Scientist: The target is a TetR family transcriptional regulator from Actinomycetes.

Target sequence: MTRRDGAALIRAAAERLIAERGIDVPLRDIAAAAHQRNNSAVQYHFGTRDRLITAIVEEGNAAPEARRLELLAEAETQAGGDEVRTLVELIVRPIAEIPYEGGSTHYARFLEQVRNHPAVLGDTAHWTLESPAMRIIMARLDRALAGTQTAALRRMRLTSMATAMFALLANRERELEAGDLDATEAEAATANIVDVLVAILRASPSPKVLAVVRDAH

Starting minibinder sequence: DDDDDDDDEEDEILDKLEKELFKEILEIFRELIRANKNGGSPKEKASLMSRLDKLLDRYFDVLRRIA

Here is the predicted structure of the unmutated complex.
């Protein structure tokens, strides 16, 4: 077994166990689940839990990132339409499209468990360099909302949207694994996630929210 | 008066520039995808990444000026 085979087995085991048990699952349990004889195999391949989580995010985000660039190119050729909805579609659909063929993926549930980790928050230098499509989408989404929302409201709403997205995608993934959704129902679940996230971004702010998101002057 | 007309023209120029920069960014990404698929050299990929970084900096600067 090559060093690369061991690292791939560890990433797959960690993704599953973190999805099932949370971010604090012992590294030795990950090594055992990856069929590694050495209890320190995770440390040998990745050094730390944080580096392992980062490696899983970078690996899992590569295909969605490439897909988002393709979808951005396609969307650019379309005249008119709902830009906010289109951009939310581009965020959601590439994650929802991760195939279960040949085995199950736990990536959406993993992301839910690690959503506050620096590798996912999207504000580190390496995240922005590694996810230019997502950075473009988020910047365009922020601009699309700027005509009707203050900067403070936009930050609040984009944070709420991202938080909800991780939970909703994770729940859809659980339903798929349970065999609760046929192909038509799986697509409806994706469309519903987009509907809900757009509604979060467009919700009318209550007076208590307006009191803290207005300009101080 | 003349300031009002200049602002309208600047907004139109910034909107056009944003669209042109975005198209250039997409083209660089398409080139990166082709280079990865066809086994492009590390030097070619590094050159494309450098160009992409410059375009992204310019693009986000334009977005800030529009907003």
């Amino acid at each position: 077994m090559t060093r690369r085979d061991g690292a791939a087995l560890i990433r797959a085991a960690a993704e599953r166990l973190i999805a099932e048990r949370g971010i604090d699952v012992p590294l030795r349990d990950i090594a055992a689940a990856a069929h590694q004889r050495n209890n320190s195999a995770v440390q040998y391949h990745f050094g730390t839990r944080d580096r392992l989580i980062t490696a899983i995010v970078e690996e899992g985000n590569a295909a969605p990132e490439a897909r988002r660039l393709e979808l951005l190119a396609e969307a650019e050729t379309q005249a008119g339409g709902d830009e906010v909805r289109t951009l939310v579609e581009l965020i959601v659909r590439p994650i929802a499209e991760i195939p279960y063929e040949g085995g199950s993926t736990h990536y959406a549930r993993f992301l839910e468990q690690v959503r506050n980790h620096p590798a996912v928050l999207g504000d580190t230098a390496h995240w922005t360099l590694e996810s230019p499509a997502m950075r473009i989408i988020m910047a365009r989404l922020d601009r699309a909302l700027a005509g009707t929302q203050t900067a403070a409201l936009r930050r609040m709403r984009l944070t709420s949207m991202a938080t909800a997205m991780f939970a909703l995608l994770a729940n859809r993934e659980r339903e798929l694994e349970a065999g609760d959704l046929d192909a038509t129902e799986a697509e409806a679940a994706t469309a519903n996630i987009v509907d809900v996230l757009v509604a979060i971004l467009r919700a009318s702010p209550s007076p208590k929210v307006l009191a803290v998101v207005r300009d101080a002057h | 008066d003349d300031d009002d007309d200049d602002d309208d023209e600047e907004d139109e120029i910034l909107d056009k520039l944003e669209k042109e920069l975005f198209k250039e960014i997409l083209e660089i990404f398409r080139e990166l995808i082709r280079a990865n698929k066809n086994g492009g050299s590390p030097k070619e990929k590094a050159s494309l990444m450098s160009r992409l970084d410059k375009l992204l900096d310019r693009y986000f600067d334009v977005l800030r000026r529009i907003a």

Colleague: Every structure and every effect on binding here is a computed prediction, not a measurement.

Scientist: The binder's Leu26 rests against the target's Leu72 and Ala73. Does changing leucine 26 to proline weaken or strengthen its grip?

Colleague: It weakens the predicted grip, and no reliable pose emerges. Proline lacks a backbone NH and probably disrupts the binder's first helix. The starting design remains our template, the best so far.

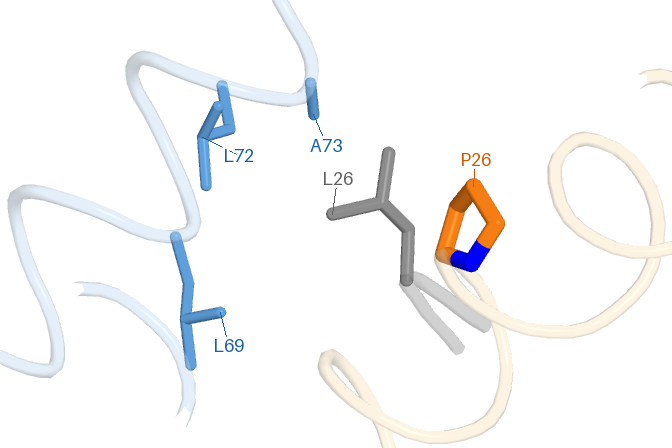
Leucine 26 to proline, overlaid on the template's pose, with the old side chain gray, the new one orange and target Leu69, Leu72 and Ala73 blue. Here and below, any dashes link polar atoms that lie close in one sampled model; the text counts only contacts that most of the models share.

Scientist: Binder Phe22 contacts target Leu72, Glu76, Ile136 and Arg140, and binder Leu56 meets Ile136. Would you expect phenylalanine 22 to histidine, with leucine 56 to isoleucine, to loosen the hold?

Colleague: Yes, the modelled hold loosens, and the binder's placement is uncertain. Histidine is more polar and isoleucine less suited to helices, so either mutation could be responsible.

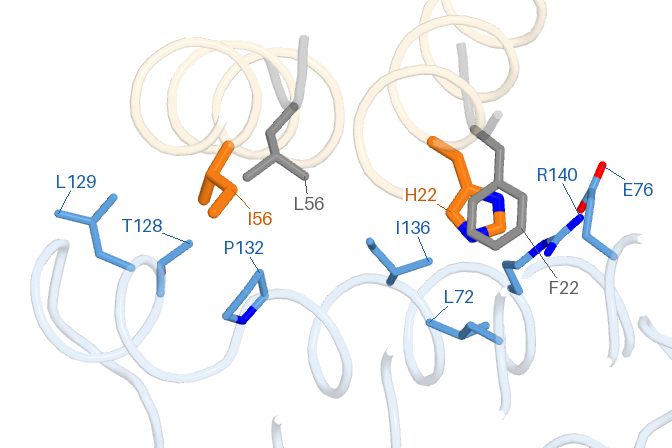
Phenylalanine 22 to histidine and leucine 56 to isoleucine, with target residues including Leu72, Glu76, Ile136 and Arg140.

Scientist: Tyr59, on the binder's second helix, lies against target Ile136. How would tyrosine 59 to tryptophan change engagement?

Colleague: Predicted engagement weakens, with no dependable pose. Tryptophan is still aromatic, but its larger rings may not fit here.

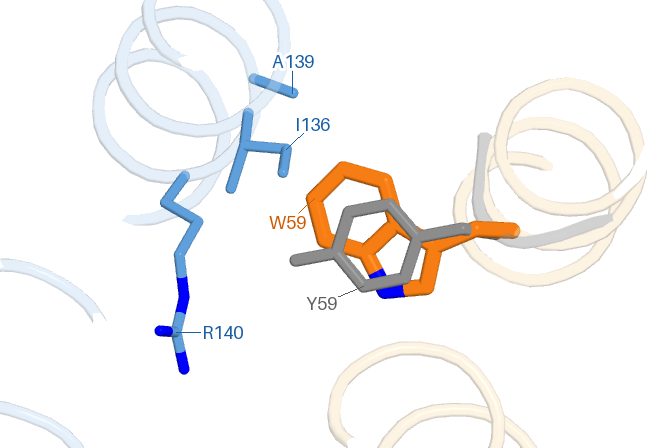
Tyrosine 59 to tryptophan, with target Ile136, Ala139 and Arg140.

Scientist: Binder Tyr59 and Ile66 touch target Ile136 and Arg143, respectively. Would a design with tyrosine 59 to threonine and isoleucine 66 to glutamine be preferred over the template?

Colleague: No, the template is predicted to bind better, and this design has no clear pose. Both mutations remove hydrophobic surface, though their effects can't be separated.

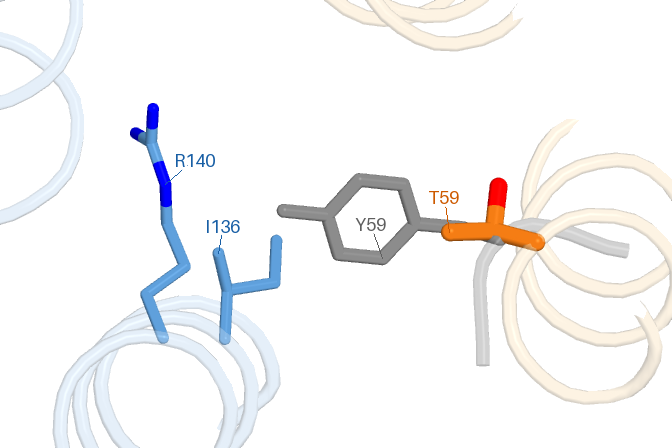
Tyrosine 59 to threonine, overlaid on the template's pose, with target Ile136 and Arg140.

Scientist: Binder Lys19 just grazes target Glu76. With lysine 19 to arginine, plus tyrosine 59 to glutamine at the Ile136 contact, would the binder hold more firmly?

Colleague: No, less firmly in the prediction, and its position is unresolved. Arginine preserves the charge, so I suspect the missing ring more.

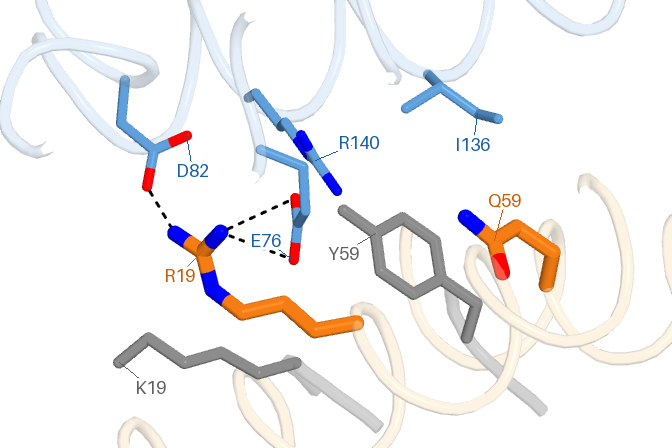
Lysine 19 to arginine and tyrosine 59 to glutamine, with target Glu76, Asp82, Ile136 and Arg140.

Scientist: Would you expect tyrosine 59 to glutamine alone to help, at that same contact with target Ile136?

Colleague: No, it should hinder engagement, and again there is no trustworthy pose. This mutation is enough to cause a predicted loss, perhaps because glutamine can't cover Ile136 as the ring does.

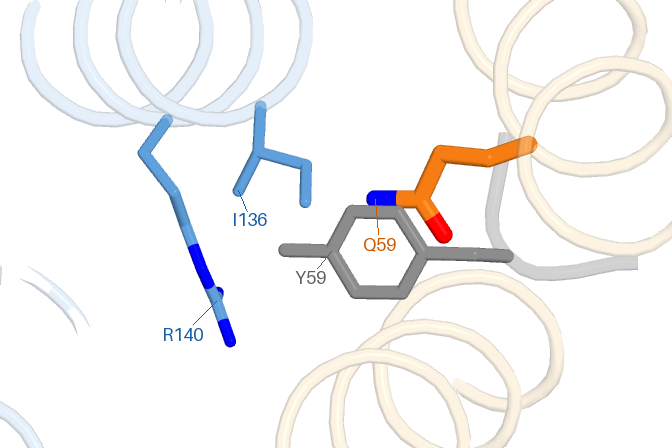
Tyrosine 59 to glutamine, with target Ile136 and Arg140.

Scientist: Back at the binder's contact with target Leu72 and Ala73, does leucine 26 to alanine weaken or strengthen the grip?

Colleague: Neither, the computed grip is essentially unchanged, although the pose is doubtful. Leucine's bulk seems dispensable, which fits proline's problem being the backbone. The template stays.

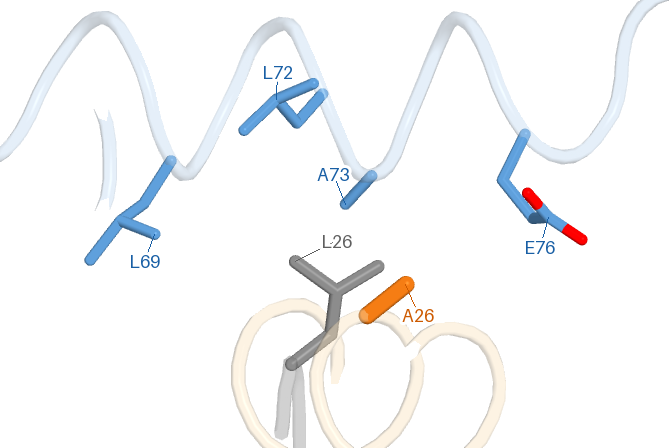
Leucine 26 to alanine, with target Leu69, Leu72, Ala73 and Glu76.

Scientist: Binder Phe22 spans target Leu72, Glu76, Ile136 and Arg140, while Leu26 meets target Leu72 and Ala73. Would phenylalanine 22 to leucine, with leucine 26 to valine, loosen the hold?

Colleague: No, the predicted hold tightens, and this becomes the template. Leu22 now sits on target Leu72, Ala73 and Glu76, and Val26 on target Leu69. The binder's Lys19 also settles against Glu76, and its Arg30 forms a salt bridge with target Glu70. Smaller hydrophobic side chains may let the helix seat better, but the credit belongs to the pair.

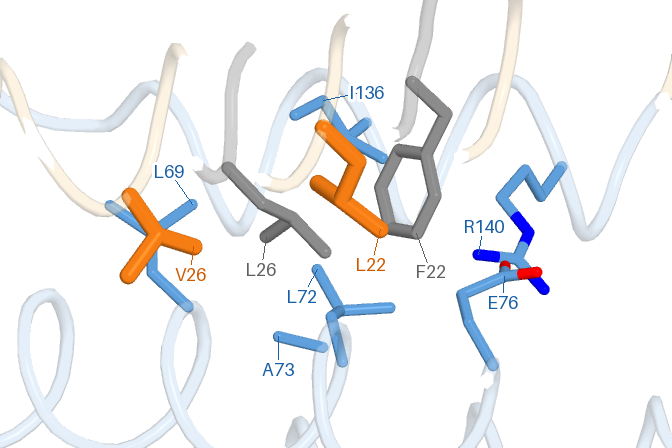
Phenylalanine 22 to leucine and leucine 26 to valine, with target residues including Leu69, Leu72, Ala73 and Glu76.

Scientist: Binder Glu18 forms a salt bridge with target Arg143 but lies near the like-charged Glu76. Binder Tyr59 still covers target Ile136. How would glutamate 18 to serine, with tyrosine 59 to leucine, change engagement?

Colleague: Predicted engagement falls sharply, with no credible pose. The earlier designs make losing tyrosine the likelier cause, though serine may contribute.

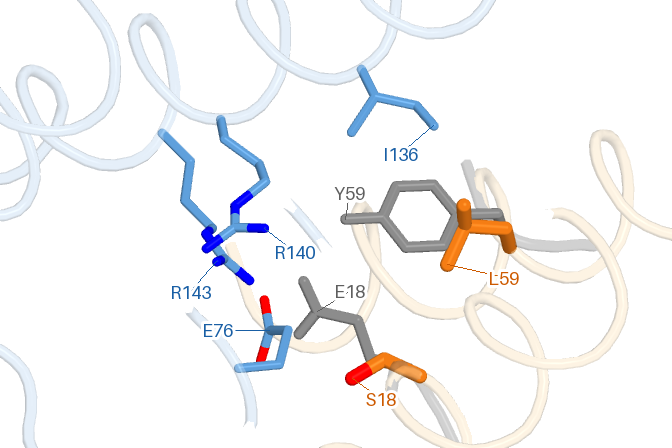
Glutamate 18 to serine and tyrosine 59 to leucine, overlaid on the template's pose, with target Glu76, Ile136, Arg140 and Arg143.

Scientist: Met49, in the binder's second helix, touches target Leu129, in a loop. Would methionine 49 to lysine be preferred over the template?

Colleague: Yes, it is predicted to bind better, and it becomes the template. Lys49 makes no consistent contact with the target in this design, so the contacts don't explain the gain.

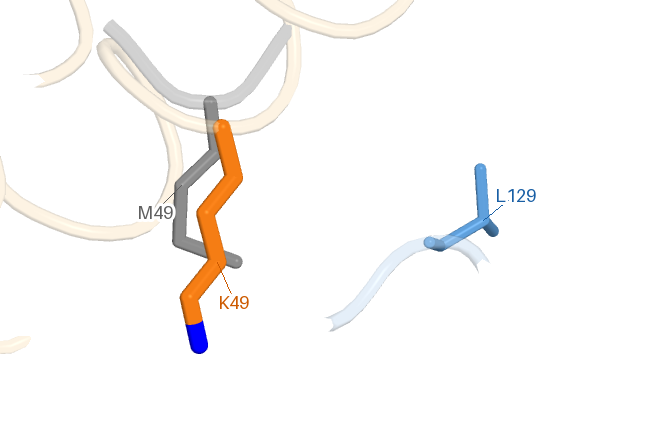
Methionine 49 to lysine, with target Leu129.

Scientist: Binder Val26 meets target Leu69, and binder Phe29 nestles among target Glu65, Ala66, Leu69 and Pro132. With valine 26 to aspartate and phenylalanine 29 to tryptophan, would it hold more firmly?

Colleague: No, far less firmly in the prediction, with no settled pose. Aspartate would put a charge against a hydrophobic surface, and tryptophan may crowd its site. Either or both could matter.

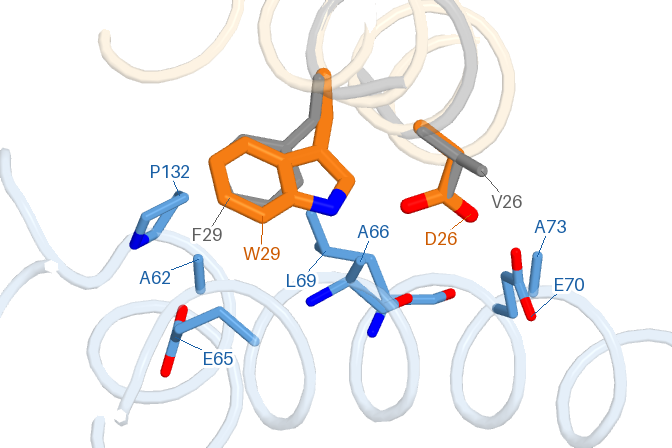
Valine 26 to aspartate and phenylalanine 29 to tryptophan, overlaid on the template's pose, with target residues including Glu65, Ala66, Leu69 and Pro132.

Scientist: Binder Glu18 still pairs with target Arg143 and sits near target Glu76. Would you expect glutamate 18 to methionine to help?

Colleague: Yes, it should help, and it is carried forward. Met18 only brushes Glu76. The binder's Ala67 trades packing against Arg143 for a backbone hydrogen bond to it, and its Ile25 leaves target Ile136. Relieving repulsion from Glu76 may outweigh the lost salt bridge. Serine removed that charge too, but losing Tyr59 could have masked any benefit.

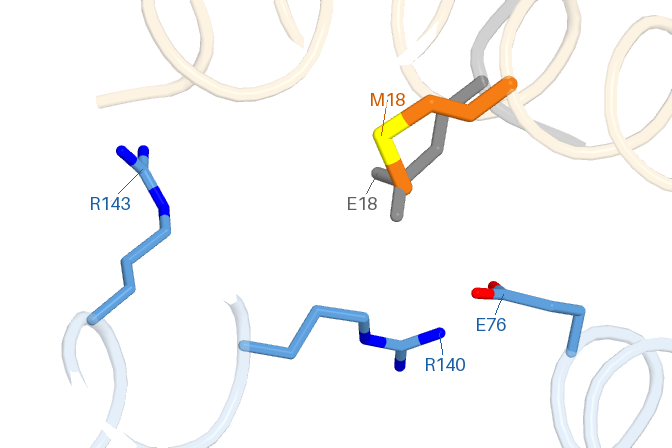
Glutamate 18 to methionine, with target Glu76, Arg140 and Arg143.

Scientist: Neither Asp1, at the binder's tip, nor Asp15, in its first helix, keeps contact with the target. Does aspartate 1 to serine, with aspartate 15 to arginine, weaken or strengthen the grip?

Colleague: It strengthens the predicted grip, giving a new template. Ser1 has no lasting contact, while Arg15 forms a salt bridge with target Glu76, despite the target's positive Arg140 nearby. Binder Lys19 gains contact with target Thr77 and loses a hydrogen bond to Glu76's backbone, and binder Leu63 leaves target Ala139. The salt bridge is the likely reason, though neither mutation appears alone.

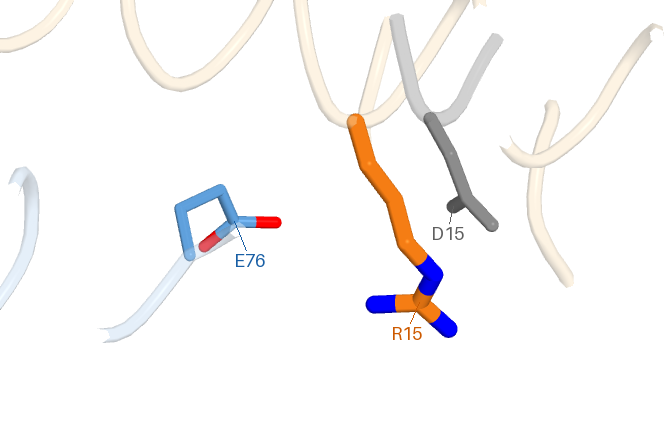
Aspartate 15 to arginine, with target Glu76.

Scientist: Binder Asp53 touches target Leu129, and binder Ile66 hardly reaches target Arg143. Would aspartate 53 to glutamine, with isoleucine 66 to leucine, loosen the hold?

Colleague: No, the modelled hold is about the same, so the template stays. Gln53 keeps the Leu129 contact. Leu66 lies against Arg143 and gains a backbone hydrogen bond to it, but binder Leu63 loses its own, so the changes may cancel.

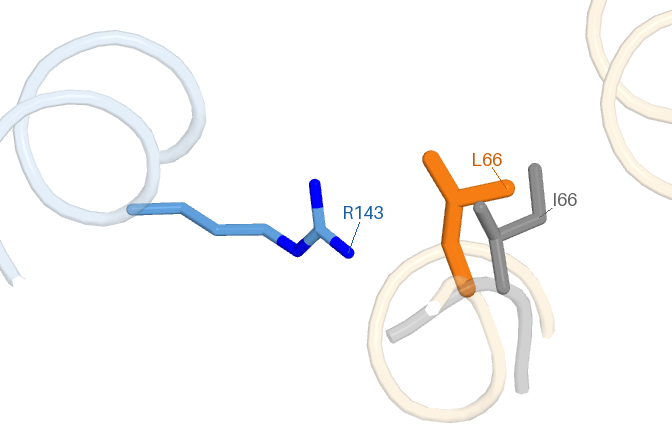
Isoleucine 66 to leucine, with target Arg143.

Scientist: Binder Tyr59 now both covers target Ile136 and hydrogen bonds to target Arg140. How would tyrosine 59 to methionine change engagement?

Colleague: It greatly weakens predicted engagement, leaving no convincing pose. Methionine is hydrophobic but has neither ring nor hydroxyl. Since tryptophan and glutamine also fall short, the site probably needs tyrosine's particular combination of shape and hydrogen bonding.

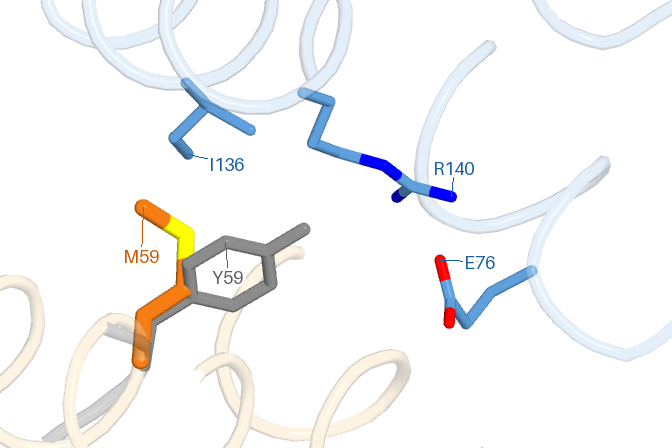
Tyrosine 59 to methionine, overlaid on the template's pose, with target Glu76, Ile136 and Arg140.

Scientist: Binder Leu56 rests on target Pro132 and Ile136. Would leucine 56 to methionine be preferred over the template?

Colleague: No, neither is predicted to bind better, so leucine stays. Met56 keeps both contacts and reaches target Arg135 too. These similarly sized hydrophobic residues apparently do the same job.

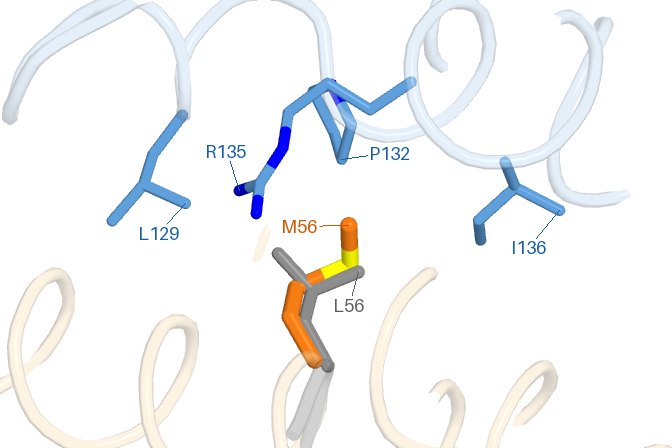
Leucine 56 to methionine, with target Leu129, Pro132, Arg135 and Ile136.

Scientist: Binder Asp2 has no stable target contact, and Ile66 only skims target Arg143. With aspartate 2 to glycine and isoleucine 66 to leucine, would the binder hold more firmly?

Colleague: No, about as firmly as before in the prediction, and the template stays. Gly2 makes no steady contact either. Leu66 again meets Arg143 and takes over the backbone hydrogen bond from Leu63, which regains target Ala139. This looks like another even exchange.

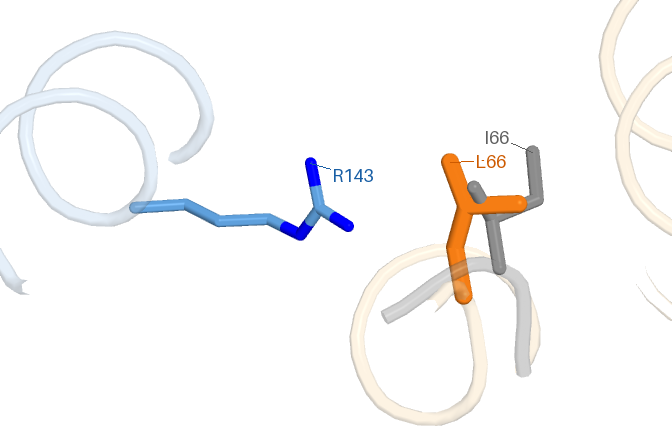
Isoleucine 66 to leucine, with target Arg143.

Scientist: Which design comes out best overall?

Colleague: The current template, which carries Ser1, Arg15, Met18, Leu22, Val26 and Lys49. It is predicted to bind far better than the start, with a confidently modelled interface.

Final sequence: SDDDDDDDEEDEILRKLMKELLKEIVEIFRELIRANKNGGSPKEKASLKSRLDKLLDRYFDVLRRIA

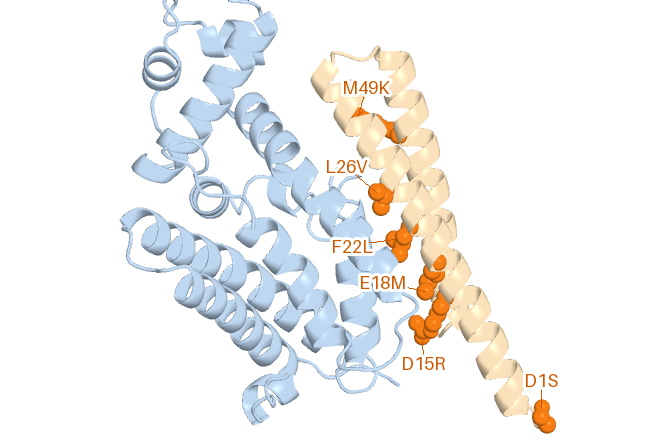
The final complex, with the target pale blue, the binder pale orange and side chains that differ from the start as orange spheres.

Scientist: What does this target want from a binder?

Colleague: The predictions favor hydrophobic contacts from both binder helices, with complementary charges around them. On the first helix, compact Leu22 and Val26, along with Ile25 and Phe29, cover the target's Leu69, Leu72, Ala73 and Pro132. On the second, Leu56, Phe60 and Tyr59 gather around target Ile136, and Leu63 meets target Arg140 and Arg143. Tyr59 also hydrogen bonds to Arg140, and every design replacing it fares worse, whereas position 56 accepts leucine or methionine.

Around that core, the binder's Arg15, Arg30 and Lys49 pair with target Glu76, Glu70 and Glu130, respectively, in the final model. Position 18, beside Glu76, does better with neutral methionine than with glutamate.

The predictions argue against proline at binder position 26, against combining aspartate there with tryptophan at 29, and against pairing histidine at 22 with isoleucine at 56. Extra contacts near the binder's C-terminus bring no clear predicted gain.